# Nanobody replacements against a Bacteroidales cofactor biosynthesis protein

The starting design is a 125-residue nanobody that meets its target mainly through CDR2 and CDR3. The target is a dinitrogenase iron-molybdenum cofactor biosynthesis domain-containing protein from Bacteroidales, possibly just one domain of it. All structures and binding effects here are computed, not measured.

Target: MYRIAIASSNGENVDLHFAQAASFLIYEITKDGVDFIDDRPVVLPEKEHVHNEENMDAVIELLNDCVAVFVLKIGMRSSRQLYARGLKSFEVSYPLHHIFRTLVDNLQRGKIKVL

Starting nanobody: QVQLQESGGGLVQAGGSLRLSCAASGGTSSIYSMGWFRQAPGKEREFVAASSWIIYVRYYADSVRGRFTISRDNAKNTVYLEMNSLKPEDTAVYYCAANRGSSFKILPAEGIDFWGQGTQVTVSS

This is the structural model for those sequences.
Amino acid sequence: MYRIAIASSNGENVDLHFAQAASFLIYEITKDGVDFIDDRPVVLPEKEHVHNEENMDAVIELLNDCVAVFVLKIGMRSSRQLYARGLKSFEVSYPLHHIFRTLVDNLQRGKIKVL
Amino acid sequence: QVQLQESGGGLVQAGGSLRLSCAASGGTSSIYSMGWFRQAPGKEREFVAASSWIIYVRYYADSVRGRFTISRDNAKNTVYLEMNSLKPEDTAVYYCAANRGSSFKILPAEGIDFWGQGTQVTVSS
């Protein structure tokens, strides 16, 4: 089993850009289905302008138990920074249940990779 | 008119197990999530577990995670709550709940569209 993060405003569709997500929804993928773990808010430093490196470190730490993040869009720099720290990013726009069905089916077939 | 019928409550010793059932009838095509709340004497009704069959996700209160399992049988429009490792603190009336909207989060009691009549669960020490 493994955890993923999803940028969704409604829990039905992947509809948020990585940089604009105020929170990430965390799900655990198992052979028996999907469990919702929590809704993790992104807390930006109140005293400081957004610093891209500092914000990425905060997001990576926030998602340190996840193997992948699903977003509507992500910039190439952010995608590379996530990948360098072991977090794959996927740009998708379809319903969450399509993602979940695919990932659960892959686990049931003995495939441990996310996609 | 959606109706929810609970069954499976009862008396059990601490460490024991129970399985609750909730069958939905009447207009069920508009129901996207079902779940369980519970209310102990003198306390507010609290969320226990829910399943959304649009997105096939299960939700649990922290107090029951790892001990309770929600599941469903779509052919029977029925949701189940398997309760293991029961504690005296789990003693409550358990209410089935259903909602028309899709929800990806724990359902608040005020936002629930349909309620069952409740079934008593008593866990003795």

Numbering is sequential along each chain, without an antibody scheme. In CDR2, binder V57 nestles against target Y27, V34, F36 and F100. Binder R58 forms backbone hydrogen bonds with target V34 and F36, a salt bridge with D35 and a hydrogen bond to the D32 backbone, and rests on G33. Binder Y59 lies against target F36, whose backbone accepts a hydrogen bond from framework R65. In CDR3, S102 hydrogen-bonds to target E12, and F104 covers target G11 and L25.

Each design makes replacements in the template, the best nanobody so far.

## Design 1: Y56->K/V57->Y/S102->R

Where does Y56->K/V57->Y/S102->R belong: stronger binder, weaker binder or no change?

Prediction: Much weaker binder. No reliable pose emerges. Tyrosine may crowd the hydrophobic site that binder V57 occupies, while K56 brings positive charge toward target R101 and R102 replaces the serine bonded to target E12. Their effects cannot be separated.

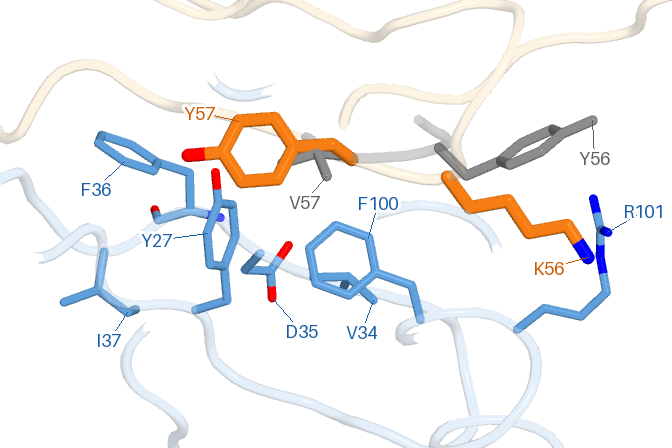
V57->Y and Y56->K overlaid on the template's pose near target Y27, V34, F36 and R101, with old side chains gray, new ones orange and target residues blue. Throughout, dashed lines are the polar contacts of just the one model drawn; the text goes by what most predictions agree on, which may be fewer bonds.

## Design 2: Y56->R/S103->A

Is Y56->R/S103->A a stronger binder than the template, or a weaker one?

Prediction: A weaker one. Its placement is uncertain. Binder Y56 only grazes target V34 and R101, and S103 in CDR3 has no steady partner, so the old contacts explain little.

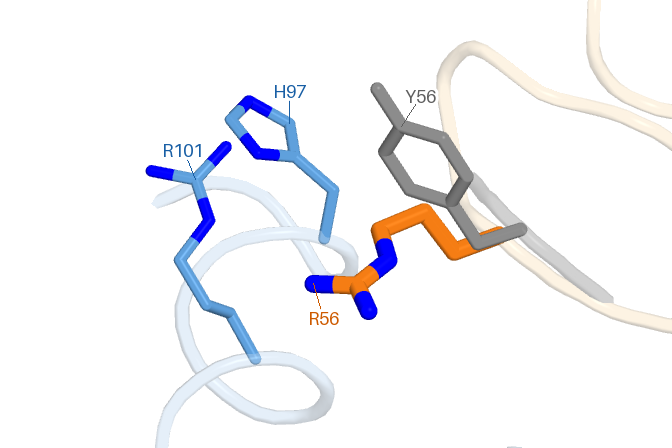
Y56->R with target H97 and R101.

## Design 3: Y59->D/F104->M

Does Y59->D/F104->M retain, exceed or fall short of the template's binding?

Prediction: It falls far short. The model cannot settle on a pose. The binder gives up two aromatic rings, one against target F36 and one against G11 and L25. Charged aspartate and flexible methionine may be poor substitutes on these surfaces.

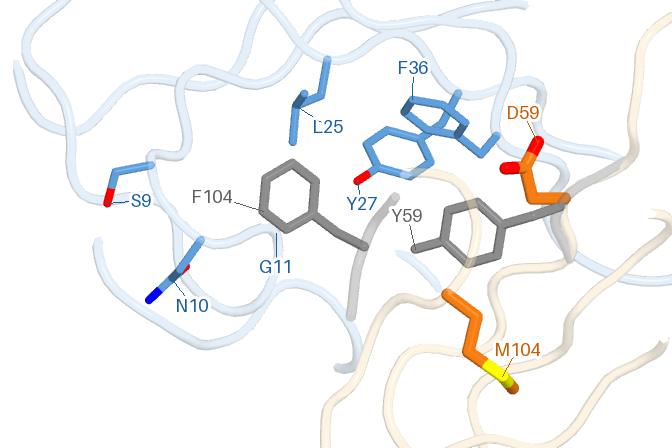
F104->M and Y59->D overlaid on the template's pose near target G11, L25 and F36.

## Design 4: Y56->K/R58->Y

Does Y56->K/R58->Y weaken or strengthen association with the target?

Prediction: It weakens it greatly. No dependable complex results. Tyrosine could keep binder R58's backbone hydrogen bonds but not its salt bridge with target D35. That loss is a plausible cause, although K56 may contribute.

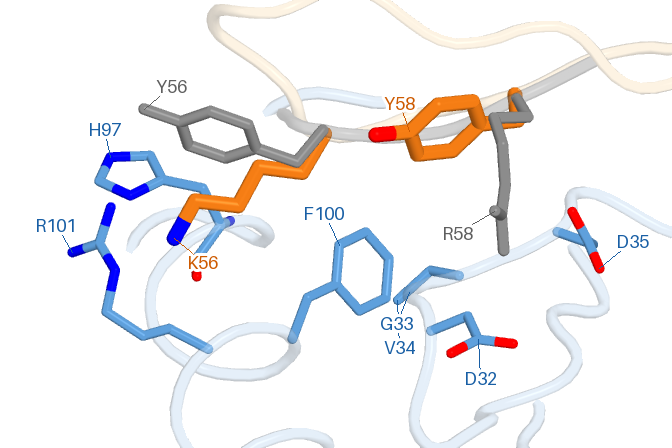
R58->Y and Y56->K overlaid on the template's pose near target V34, D35 and R101.

## Design 5: R58->M/S102->D

Which bin fits R58->M/S102->D: stronger, weaker or unchanged?

Prediction: Much weaker. The binder has no convincing placement. Methionine is long like arginine but has no charge to pair with target D35. Aspartate also puts negative charge where the binder meets target E12, so both replacements may hurt.

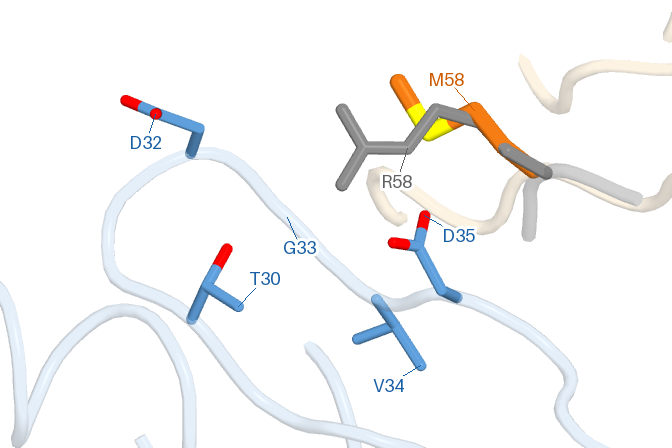
R58->M with target D32, G33, V34 and D35.

## Design 6: V57->W/Y59->V/F104->S

Which describes V57->W/Y59->V/F104->S better, stronger or weaker than the template?

Prediction: Far weaker. The pose is unresolved. Tryptophan may overfill the binder valine's site by target Y27 and F100, while the smaller residues at 59 and 104 offer less surface to target F36 and L25.

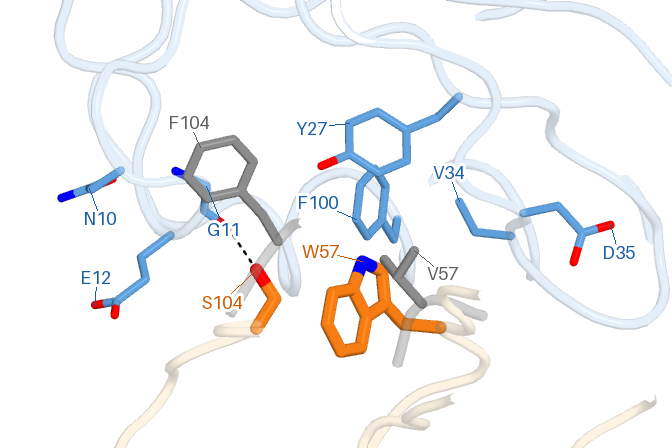
V57->W and F104->S with target G11, Y27, V34 and F100.

## Design 7: I55->H/V57->F/F104->Y

Is the template's binding retained, exceeded or missed with I55->H/V57->F/F104->Y?

Prediction: Missed by a wide margin. No trustworthy pose appears. Binder I55, which skims target G11, H97 and F100, becomes more polar, and position 104 gains a hydroxyl. Phenylalanine keeps position 57 hydrophobic, so any harm there probably reflects size or shape.

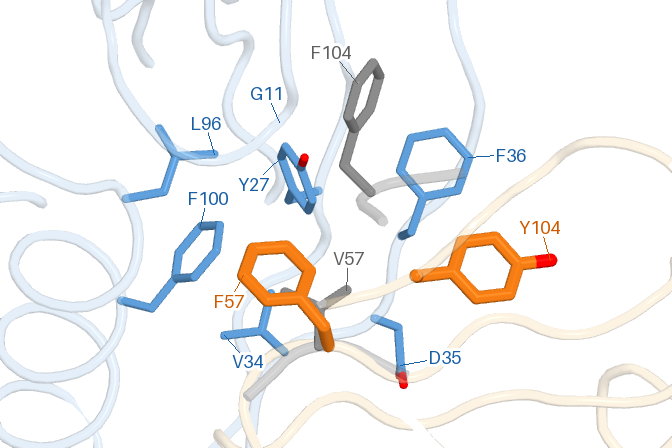
V57->F and F104->Y overlaid on the template's pose near target G11, Y27, F36 and F100.

## Design 8: Y32->R/S52->D/S102->G

Does Y32->R/S52->D/S102->G loosen or tighten the association?

Prediction: It tightens it greatly. In CDR1, binder Y32 has no steady contact, whereas R32 forms a salt bridge with target E12. G102 gives up the serine's hydrogen bond to that glutamate, and position 52 in CDR2 stays out of steady contact. Trading a hydrogen bond for a charge pair may explain the gain, though three residues change together. This design becomes the template.

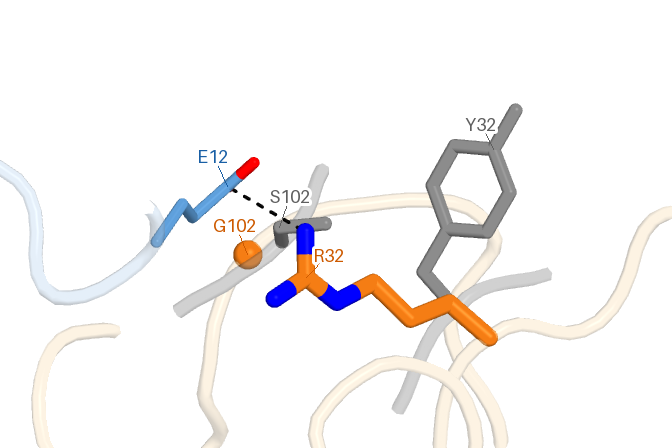
S102->G and Y32->R with target E12.

## Design 9: Y56->L/R58->A/Y59->H

Is Y56->L/R58->A/Y59->H best sorted as stronger, weaker or no change?

Prediction: Much weaker. The model finds no secure pose. Binder A58 cannot form the salt bridge with target D35, and H59 offers target F36 a smaller, more polar ring. Retaining R32 is not enough to offset these three CDR2 replacements.

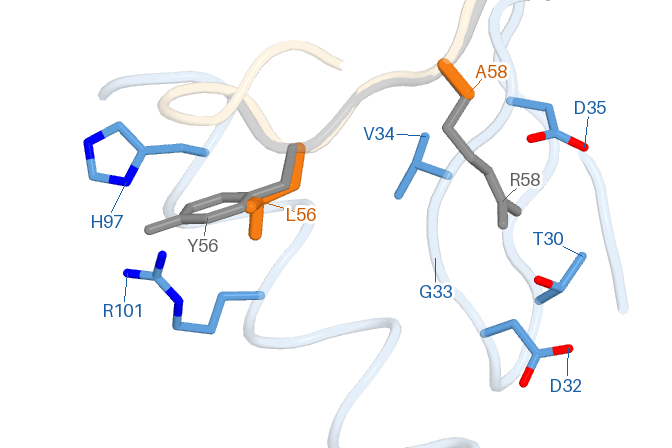
R58->A and Y56->L with target V34, D35 and R101.

## Design 10: V57->L/R58->Y

Is V57->L/R58->Y the stronger or the weaker binder beside the template?

Prediction: The weaker, by far. Its position on the target is uncertain. Leucine adds just one carbon at binder 57 but shifts the branch point, and valine's branching better suits a strand-like backbone. Losing the charge pair with target D35 could also account for the result.

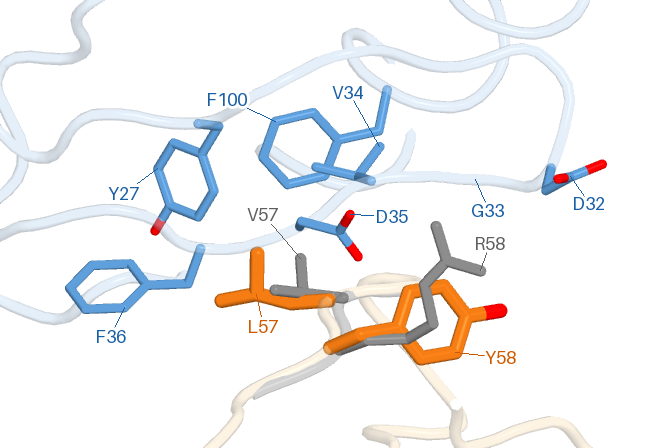
R58->Y and V57->L overlaid on the template's pose near target Y27, D35, F36 and F100.

## Design 11: Y56->D/Y59->S

Does Y56->D/Y59->S match, exceed or fall short of the template's binding?

Prediction: It falls short. Binder D56 brushes target V34 but loses the tyrosine's light contact with R101, gaining no salt bridge despite the opposite charge. S59 only grazes target F36, where tyrosine lies firmly. Reduced packing is a likely cause.

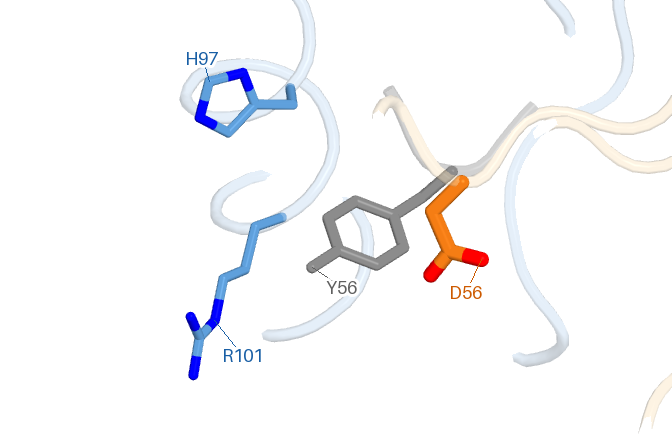
Y56->D with target H97 and R101.

## Design 12: R58->W/Y59->L

Does R58->W/Y59->L strengthen or weaken the association?

Prediction: It weakens it greatly. No credible pose remains. Tryptophan brings bulk without the charge that complements target D35, and leucine lacks a ring to set against target F36. Hydrophobicity alone seems insufficient for this pair of binder positions.

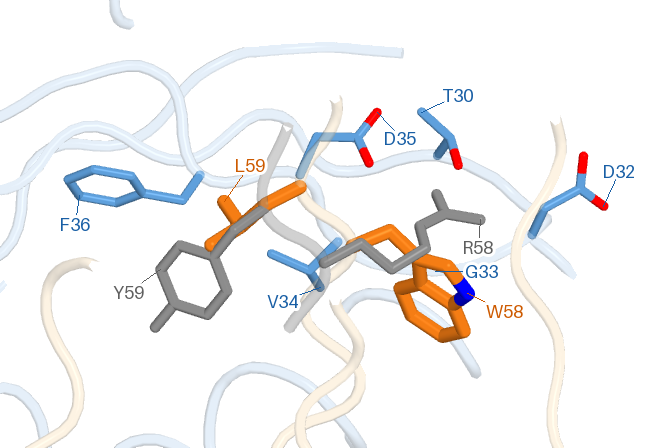
R58->W and Y59->L with target D35 and F36.

## Design 13: R32->Y/Y56->R

Where does R32->Y/Y56->R fall: stronger, weaker or unchanged?

Prediction: Much weaker. Restoring tyrosine at binder 32 removes the salt bridge with target E12, and binder R56 sits close to the likewise positive target R101. Lost attraction and added repulsion may both matter.

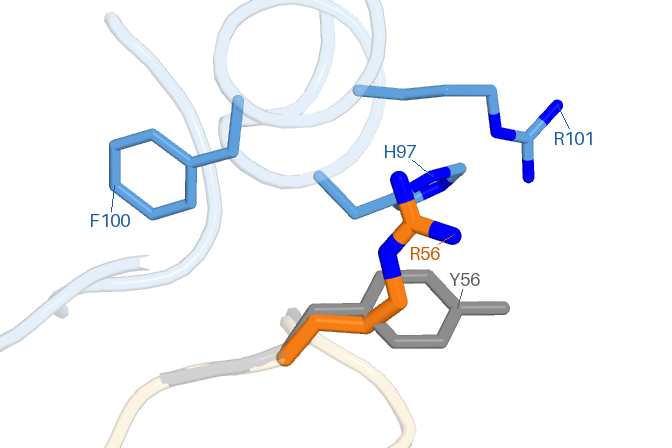
Y56->R with target H97, F100 and R101.

## Design 14: R32->Y/G102->S

Is R32->Y/G102->S a stronger binder than the template, or a weaker one?

Prediction: A weaker one. The salt bridge with target E12 disappears, and binder S102 does not recover its original hydrogen bond. Only D52 now differs from the start, so it cannot deliver the whole gain of design 8 alone.

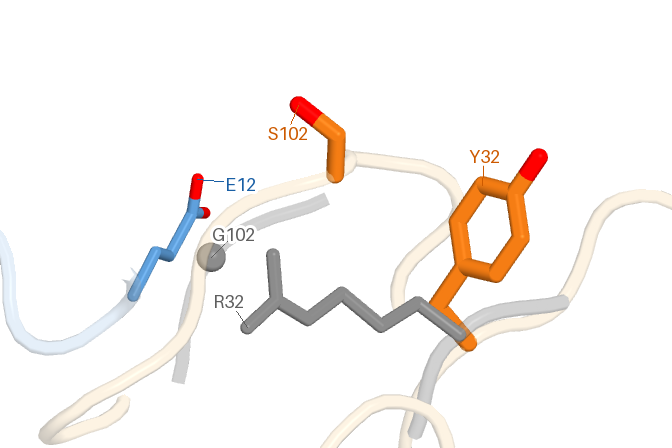
R32->Y and G102->S with target E12.

## Design 15: Y56->R/S103->A

Does Y56->R/S103->A retain, exceed or fall short of the current template's binding?

Prediction: It exceeds it. Binder R56 touches target V34 and R101 as lightly as tyrosine does, and position 103 still lacks a steady partner, so contacts do not explain the gain. The same pair is unfavorable in design 2, which shows a dependence on the replacements from design 8. This design becomes the template.

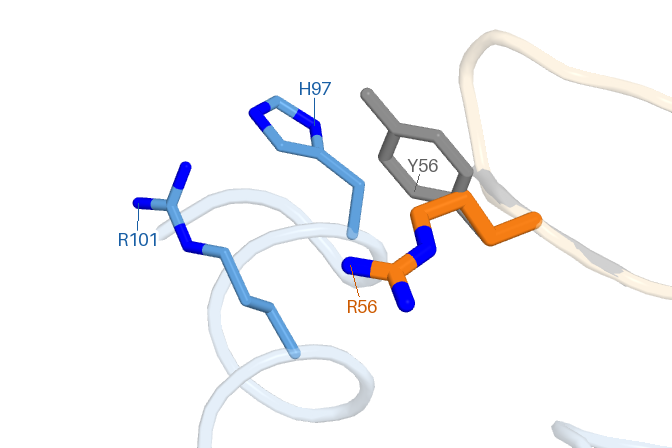
Y56->R with target H97 and R101.

## Design 16: N99->T/P108->K

Does N99->T/P108->K weaken or strengthen the association?

Prediction: It strengthens it. Neither CDR3 position contacts the target steadily, before or after. However, binder A103 now rests on target G11 and makes a backbone hydrogen bond to E12, and binder R58 regains its hydrogen bond to the target D32 backbone. The replacements may act indirectly by reshaping CDR3. Both are kept.

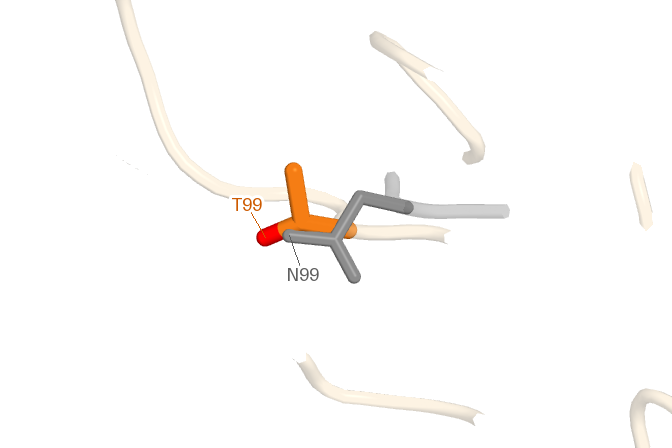
N99->T, with no target residue close enough to draw.

## What this target wants

Design 16 is the best overall, with a confidently modelled interface and much stronger predicted binding than the start. It carries Y32->R/S52->D/Y56->R/N99->T/S102->G/S103->A/P108->K.

Final nanobody: QVQLQESGGGLVQAGGSLRLSCAASGGTSSIRSMGWFRQAPGKEREFVAASDWIIRVRYYADSVRGRFTISRDNAKNTVYLEMNSLKPEDTAVYYCAATRGGAFKILKAEGIDFWGQGTQVTVSS

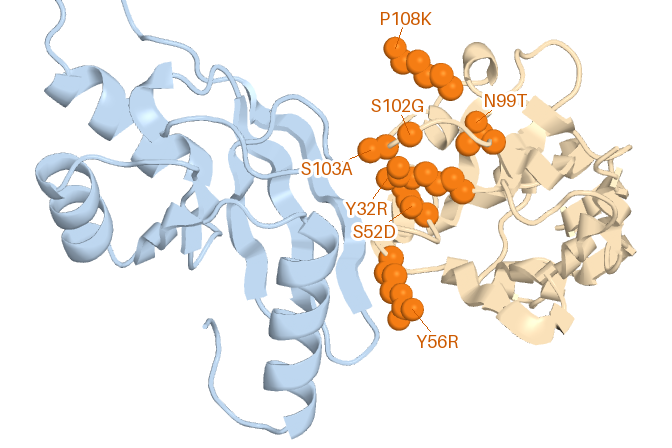
The final complex, with the target pale blue, the binder pale orange and side chains that differ from the start as orange spheres.

The predictions favor keeping the CDR2 core: compact valine at binder 57 against target Y27, V34, F36 and F100, arginine at 58 for target D35, and tyrosine at 59 on target F36. Binder I55 against target H97 and framework R65 at the F36 backbone flank this core.

At the target's G11 and E12 loop, they favor binder R32 for the salt bridge, small residues at 102 and 103, and F104 covering target G11, L25 and F36. D52, T99 and K108 accompany gains without steady contacts of their own. Binder R56 is acceptable in this setting despite lying near target R101.

The predictions argue against enlarging binder 57, removing the positive charge at 32 or 58, and replacing Y59 or F104. Because replacements are always tested in groups, each of these preferences remains an inference.